Engineer: Which surface of the target does this minibinder cover?

Analyst: A mostly helical patch on a bacterial ParA family protein, with nonpolar side chains in the middle and arginines at the edges. Every structure and binding effect we discuss is computed, not measured.

Engineer: The target sequence is MVGLMKTIVIANQKGGSGKSTLTTHLAVAAETCGDGPVVLSDTDPQASTADWFNERRKGGLETPRYAPLNLAALRTTVDQLTAAGASYLFVDTAPSVGTVNAELFAVADLILIPLNPTPADMRALVKGLPMIKRSGRPFQFVLARVRPNLRNNEGVAIALETLGLVIPARMHERVVYAESFAHGKTAFEIEPEGKAVTELAGIWRAVKERTHESEKVRTGGQAA

The starting binder, our initial reference, is MPTIVLQMADDDDDDDDERDFEVTLISAEGDLRGYGPRFRDRPPIRKLRQDDDGSLTFTMALTEDEFRDPEKVRRRIERLIA

Computed backbone of the complex, before any changes:
Amino acid sequence: MVGLMKTIVIANQKGGSGKSTLTTHLAVAAETCGDGPVVLSDTDPQASTADWFNERRKGGLETPRYAPLNLAALRTTVDQLTAAGASYLFVDTAPSVGTVNAELFAVADLILIPLNPTPADMRALVKGLPMIKRSGRPFQFVLARVRPNLRNNEGVAIALETLGLVIPARMHERVVYAESFAHGKTAFEIEPEGKAVTELAGIWRAVKERTHESEKVRTGGQAA
Amino acid sequence: MPTIVLQMADDDDDDDDERDFEVTLISAEGDLRGYGPRFRDRPPIRKLRQDDDGSLTFTMALTEDEFRDPEKVRRRIERLIA
């Protein structure tokens, strides 16, 4: 169905974990796959997605687009982007307390929850998950900054599976993610045939599929 | 019900049916209130500790089947604190 923008909220449960890198890479993956136009926003006071976008524009790269998000006019912003023909809005969030993230979750078509495979991230998740569940919106986990530690990665994945759906594709710890982000780029520009691109495309495919499944359930099985 | 996270605890020259895992029990507020006093730092539980957020961490030997099945680990833990 063409014309209805999907809003994907990236709900970071722990700060400083490089999750803006996931958000920007997924947005570029979506554009690269032909699923655009994609718009990025963030709610982080550090505005690191905005900074990334500014560097990207300096380098002559025009997509994805960026829109500042005004929480007081959130529905209006979503409606305006939809009318302008955006296919996806990605909202990168800071770890949050209080009602700010609840309002964002209420407009989400999917809440994507990245985690590093550690007990510390699991502790933060367990604390934050009740607000996400209270939104009633679909959510899904993705492992990020995965290192070669098979048993510990699987131990966290197994625990996550008791809490919700886990994307099988994982974002591994790779130098290209941090290096590209610093220059307003992604792995798609730096190593377009590398493993980073392959895994990010896999994550995007899973997110896209989940978003379509959520739409069907929410509309009583009728696609618009 | 607490979320159970398993990580390798040992360097493991023991290749029998069981290996040591670090078990972390994590709950939303309230779930572990009834569990903490029931745990004892004695076999099969070792190195029992409680983190500031109320989660419990300890070492316990588990089989590969138990590692792969969180329900088996949960049931074994519940038997230990019954």
């Amino acid at each position: 169905m063409v014309g209805l923008m999907k809003t994907i909220v990236i709900a970071n449960q722990k700060g400083g974990s490089g999750k803006s890198t996931l958000t920007t890479h997924l947005a570029v993956a979506a554009e690269t796959c032909g699923d655009g136009p994609v718009v990025l926003s963030d709610t982080d006071p550090q505005a690191s997605t905005a900074d990334w976008f500014n560097e990207r524009r300096k380098g002559g790269l025009e997509t994805p687009r960026y829109a500042p998000l005004n929480l007081a006019a959130l529905r209006t912003t979503v409606d305006q982007l939809t009318a302008a023909g955006a296919s996806y809005l990605f909202v990168d969030t800071a770890p949050s307390v209080g009602t700010v993230n609840a309002e964002l979750f209420a407009v989400a078509d999917l809440i994507l929850i990245p985690l590093n495979p550690t007990p510390a991230d699991m502790r933060a998740l367990v604390k934050g998950l009740p607000m996400i569940k209270r939104s009633g919106r679909p959510f899904q986990f993705v492992l990020a900054r995965v290192r070669p530690n098979l048993r510990n990665n699987e131990g966290v994945a197994i625990a996550l599976e008791t809490l919700g759906l886990v994307i099988p594709a994982r974002m591994h710890e790779r130098v290209v993610y941090a290096e590209s982000f610093a220059h307003g780029k992604t792995a798609f520009e730096i190593e377009p045939e590398g493993k980073a691109v392959t895994e990010l495309a896999g994550i995007w495919r899973a997110v896209k599929e989940r978003t379509h499944e959520s739409e069907k359930v929410r509309t009583g099985g009728q696609a618009a | 019900m607490p979320t159970i996270v398993l990580q390798m605890a040992d360097d493991d020259d023991d290749d029998d049916d069981e290996r040591d895992f670090e078990v972390t029990l994590i709950s939303a507020e309230g779930d572990l209130r009834g569990y903490g006093p029931r745990f004892r730092d004695r076999p099969p539980i070792r190195k029992l500790r409680q983190d500031d957020d109320g989660s419990l961490t300890f070492t316990m030997a588990l089989t590969e089947d138990e590692f792969r099945d969180p329900e088996k680990v949960r049931r074994r833990i519940e038997r230990l604190i019954a």

The first change is P2D, at a binder loop residue with no steady hold on the target. What happens?

Analyst: It is predicted to be neutral. D2 makes no lasting contact either, and the reference stays.

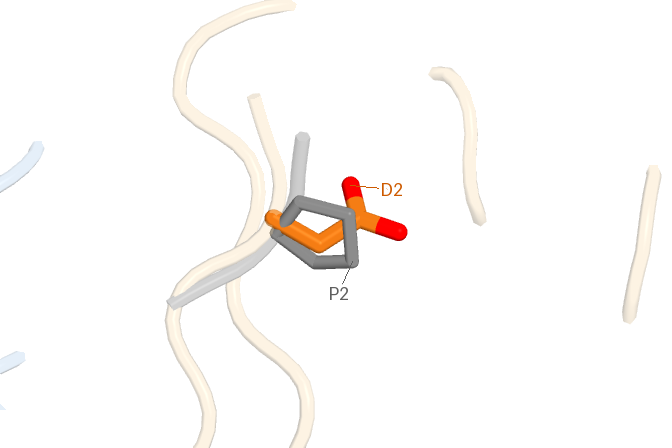
P2D has no target residue near enough to draw; close-ups show old side chains in gray, new ones in orange and target residues in blue. These views use one predicted model apiece and draw its polar contacts as dashes; the text goes by what most predictions agree on, which may be fewer bonds.

Engineer: What about T3S, V5L, R19Q and A28D? On the binder's first strand, T3 grazes the target's nonpolar patch and V5 rests on its M122. Binder R19 sits near the like-charged target R151, and loop residue A28 meets target V126.

Analyst: Computed binding goes down sharply, and no reliable pose emerges. Putting a charge against nonpolar V126 may be costly, but the changes can't be separated.

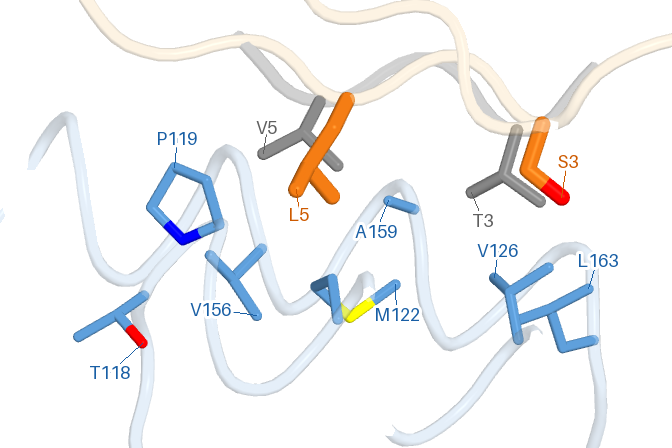
V5L and T3S are overlaid on the earlier pose, near target P119, M122, V126 and L163.

Engineer: Next come F21Q, S55Q, R68K and P70I. Binder F21 and S55 brush target R151 and R123, respectively. R68 lies near R151, and P70, in the last helix, contacts target I158 and T162.

Analyst: This design is far inferior by the score. Its placement is too uncertain to read contacts from, though losing an aromatic ring and a rigid proline could disturb the binder's fold.

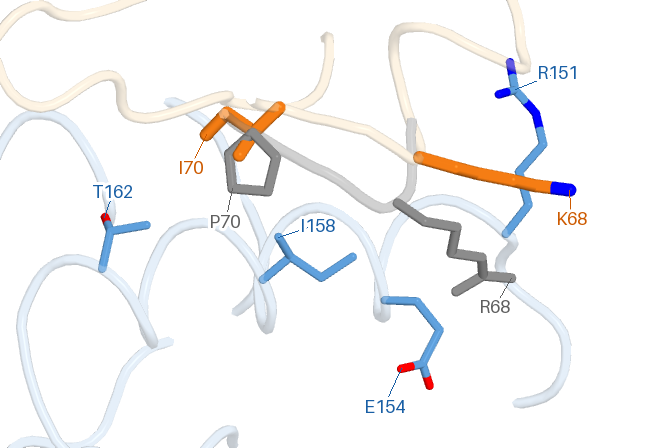
R68K and P70I appear with target R151, E154, I158 and T162.

Engineer: And T3V, Q7M, E22T and D65E? T3 has only its light contact, Q7 lies against target P119 and N152, and the other two are off the interface.

Analyst: That design is predicted to bind more tightly and becomes the reference. V3 settles against target V126 and L163, M7 keeps glutamine's partners, and T22 and E65 stay clear. Greasier side chains plausibly suit this patch, though no single change can be credited.

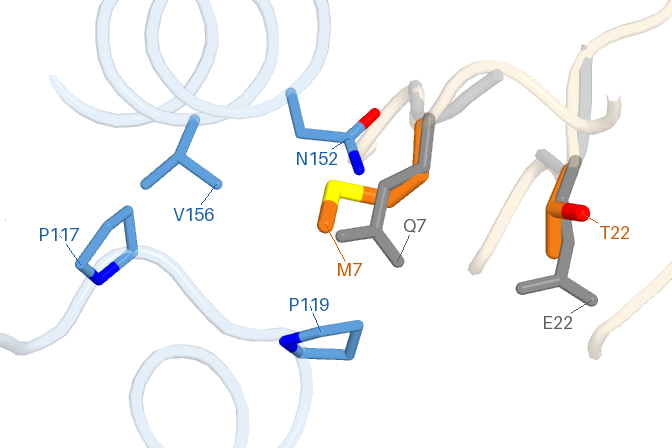
Q7M and E22T are shown with target P117, P119, N152 and V156.

Engineer: L80E alters a residue in the binder's last helix that has no steady target contact. Does it matter?

Analyst: Computed binding goes up, so it is carried forward. E80 doesn't reach the target either, but the pose shifts. Binder V3 and V5 let go, while I4 takes over target L163 and L6 meets P119 and M122. The first strand now uses different side chains, and the contacts don't explain why.

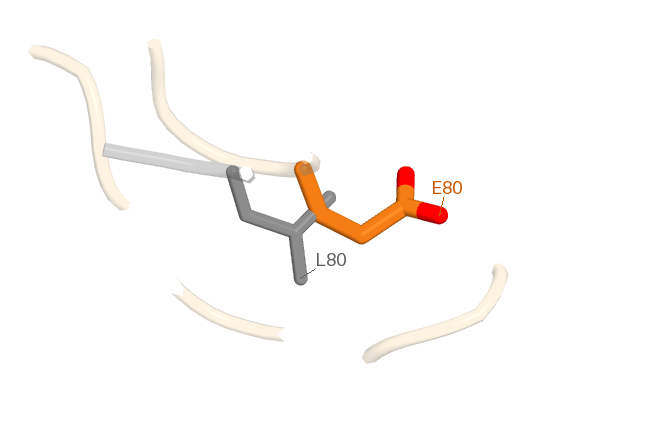
L80E is shown with no target residue close enough to draw.

Engineer: Now take M1G, M7G, D13M and E64M. Binder M1 is free, M7 skims target G155, D13 skims R151, and E64, in the second helix, forms a salt bridge with R151.

Analyst: The set is predicted to be strongly deleterious. M64 and M13 have no steady contact, G7 only brushes target N152, and the pose slips from I4 and L6 back to V3 and V5. Losing acids beside R151 may contribute, as may a flexible glycine within a strand.

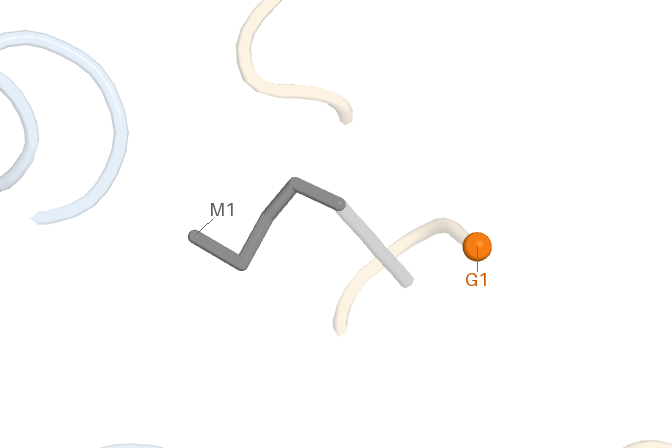
M1G is shown with the old binder overlaid on the new pose and no target residue nearby.

Engineer: What does A9G do alone? This binder loop residue makes a backbone hydrogen bond to target N152.

Analyst: The design is predicted to bind more weakly. The hydrogen bond disappears, and V3 and V5 again replace I4 and L6 at the interface. Glycine can make the same backbone bond, so added flexibility may be the cause in this sequence.

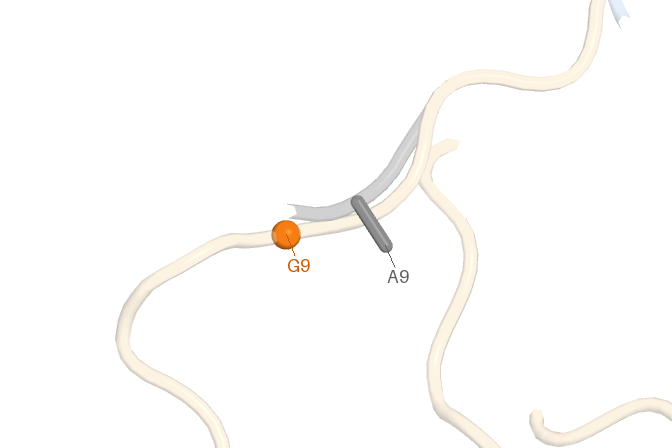
A9G is shown with the old binder overlaid on the new pose and no target residue in range.

Engineer: Suppose A9G comes with P2D, P44L and L56F. A9 has that bond to N152, and the others have no steady target contact.

Analyst: The combination is superior by the score, and all four enter the reference. G9 keeps the bond this time, and binder D11 gains packing against target L150, although S55 loses a hydrogen bond to R123. D2, L44 and F56 remain off the interface. Glycine's effect thus seems to depend on the surrounding sequence, perhaps through the fold, but which change helps is unresolved.

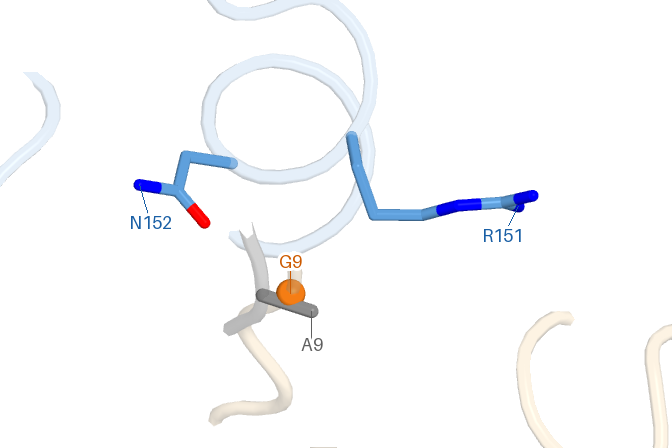
A9G is drawn beside target R151 and N152.

Engineer: How about L6I? On the first strand, L6 nestles among target P119, M122 and V156.

Analyst: Computed binding drops. I6 retains only M122. Isoleucine is just as large but branches closer to the backbone, so it probably can't fill the site as leucine does.

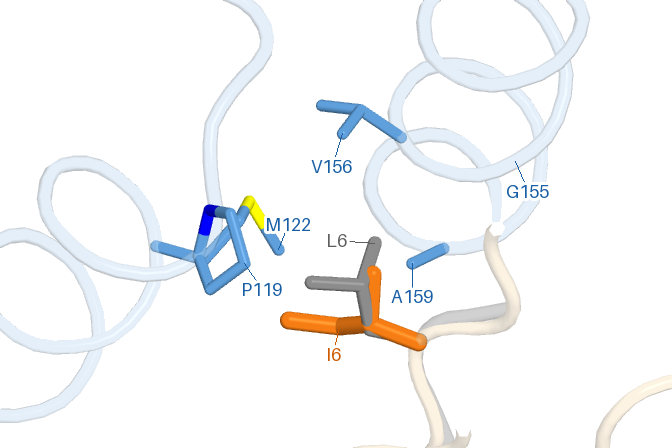
L6I is shown among target P119, M122, G155, V156 and A159.

Engineer: Consider G9Y, D11H, T24S and F67D. G9 bonds to target N152, while D11 lies against N149 and L150 and hydrogen-bonds to the backbone of L150 and R151. T24 grazes R123. F67, in the second helix, covers target R151, E154, G155 and I158.

Analyst: It is predicted to bind far more weakly, with no dependable pose. Several interface residues change together, so this design can't assign blame.

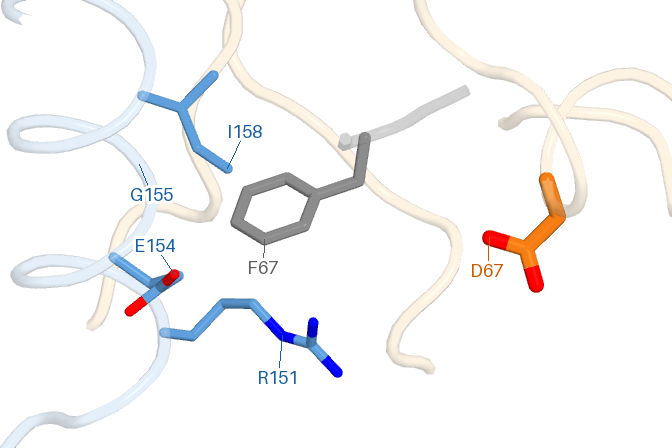
F67D is overlaid on the earlier pose, by target R151, E154, G155 and I158.

Engineer: Then what about F67D alone, replacing the ring that lies across that target helix?

Analyst: By itself it is predicted to be severely deleterious. D67 forms a salt bridge with R151, but the ring's packing is gone, and binder D11 loses its hold on N149 and L150. Target G155 has no side chain, which likely leaves room for a broad ring. An exposed charge pair seems a poor substitute.

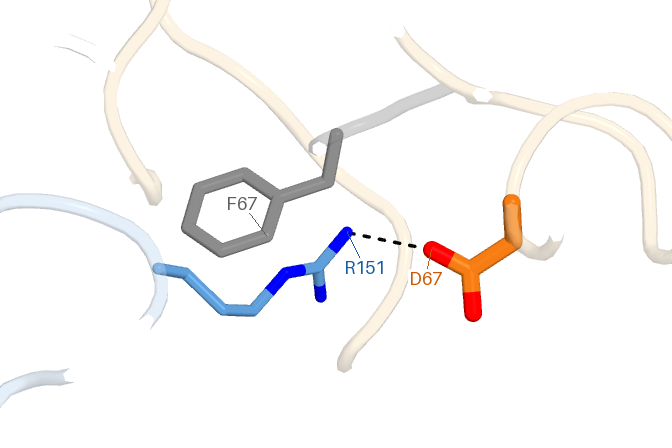
F67D is shown with target R151, with the old binder overlaid on the new pose.

Engineer: Next are L6A, G9V, F21Y and D51N. L6 fills its nonpolar site, G9 bonds to target N152, F21 leans on R151, and D51, on the third strand, pairs with R123.

Analyst: Computed binding falls a long way. A6 only brushes target M122 and A159, N51 loses the salt bridge, and D11 releases N149 and L150. V9 keeps the backbone bond and touches R151, and Y21 hydrogen-bonds to R151, but these apparently can't make up for the losses.

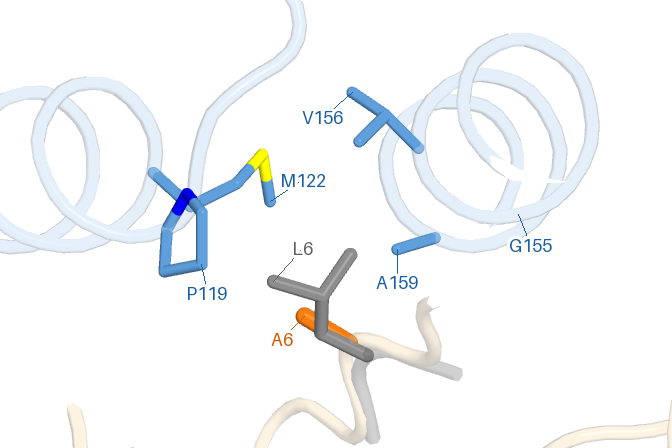
L6A is shown with target P119, M122, V156 and A159.

Engineer: And M8A? Binder M8, also on the first strand, rests against target P119 and N152.

Analyst: That one is inferior by the score. A8 makes only glancing contact with R151 and N152, so a methyl group is probably too short to reach the proline ring.

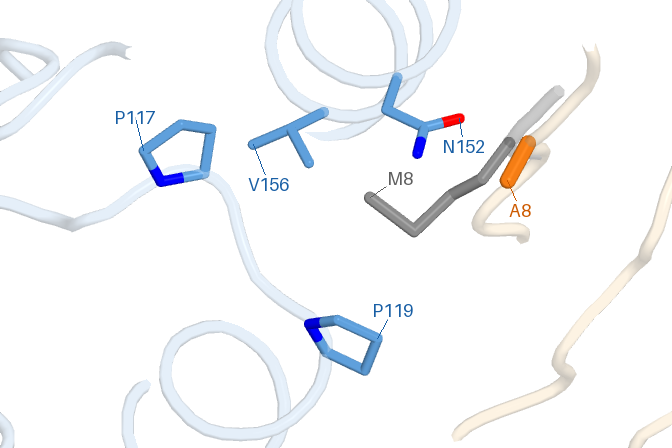
M8A is drawn with target P117, P119, N152 and V156.

Engineer: What of I4V, V5R, D11Q and D53E? Binder I4 contacts target L163, V5 skims A159, D11 grips the loop around L150, and loop residue D53 packs and forms a salt bridge with R123.

Analyst: The design is predicted to bind much more weakly. V4 touches V126 and L163, and R5 still skims A159, but Q11 loses its grip and E53 switches to target K127. The short aspartates may fit their partners better, though neither change is isolated.

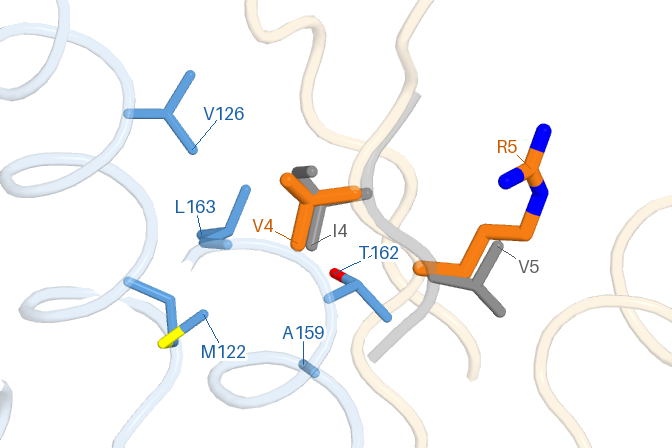
I4V and V5R appear with target M122, V126, A159, T162 and L163.

Engineer: How do R19M, F21N, D51E and S55N fare? Binder R19 is near target R151 and F21 lies against it, while D51 pairs with R123 and S55 grazes it.

Analyst: Together they are predicted to be highly deleterious, and the pose is unreliable. Any relief from removing repulsion at R19 may be outweighed by losing the ring or lengthening the acid.

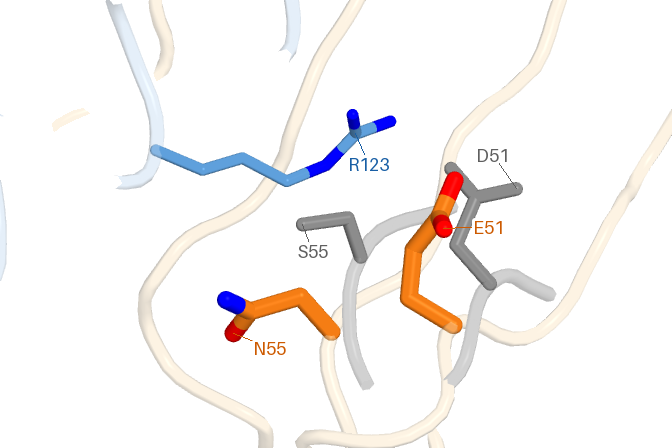
D51E and S55N are overlaid on the earlier pose beside target R123.

Engineer: Which design is best overall?

Analyst: The one carrying P2D, T3V, Q7M, A9G, E22T, P44L, L56F, D65E and L80E. It is far superior to the start by the score, and its interface is predicted with confidence. Its sequence is MDVIVLMMGDDDDDDDDERDFTVTLISAEGDLRGYGPRFRDRPLIRKLRQDDDGSFTFTMALTEEEFRDPEKVRRRIEREIA

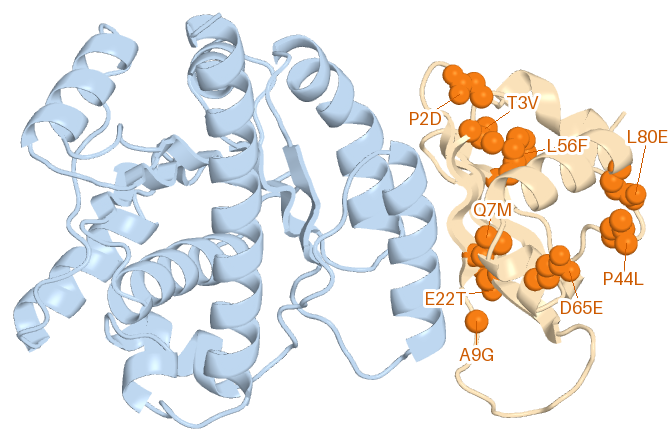
The final complex shows the target in pale blue, the binder in pale orange and side chains that differ from the start as orange spheres.

Engineer: So what does this target want from a binder?

Analyst: The predictions favor nonpolar side chains across its middle: binder I4 on target L163, L6 among P119, M122 and V156, M8 on P119, I26 on M122 and V126, and P70 on I158. F67 supplies a broad ring over the helix around G155. Single changes most directly support leucine at 6, a long side chain at 8 and the ring at 67.

At the edges, with less direct evidence, they favor acids: binder D51 and D53 at target R123, E64 at R151, and D11 on the loop around L150. Binder F21 also rests on R151, and the backbone at 9 bonds to N152.

They argue against branching near the backbone at 6, shortening 8, or trading the ring at 67 for a charge. They also caution against treating positions off the interface as inert, since a change there can move the modelled pose.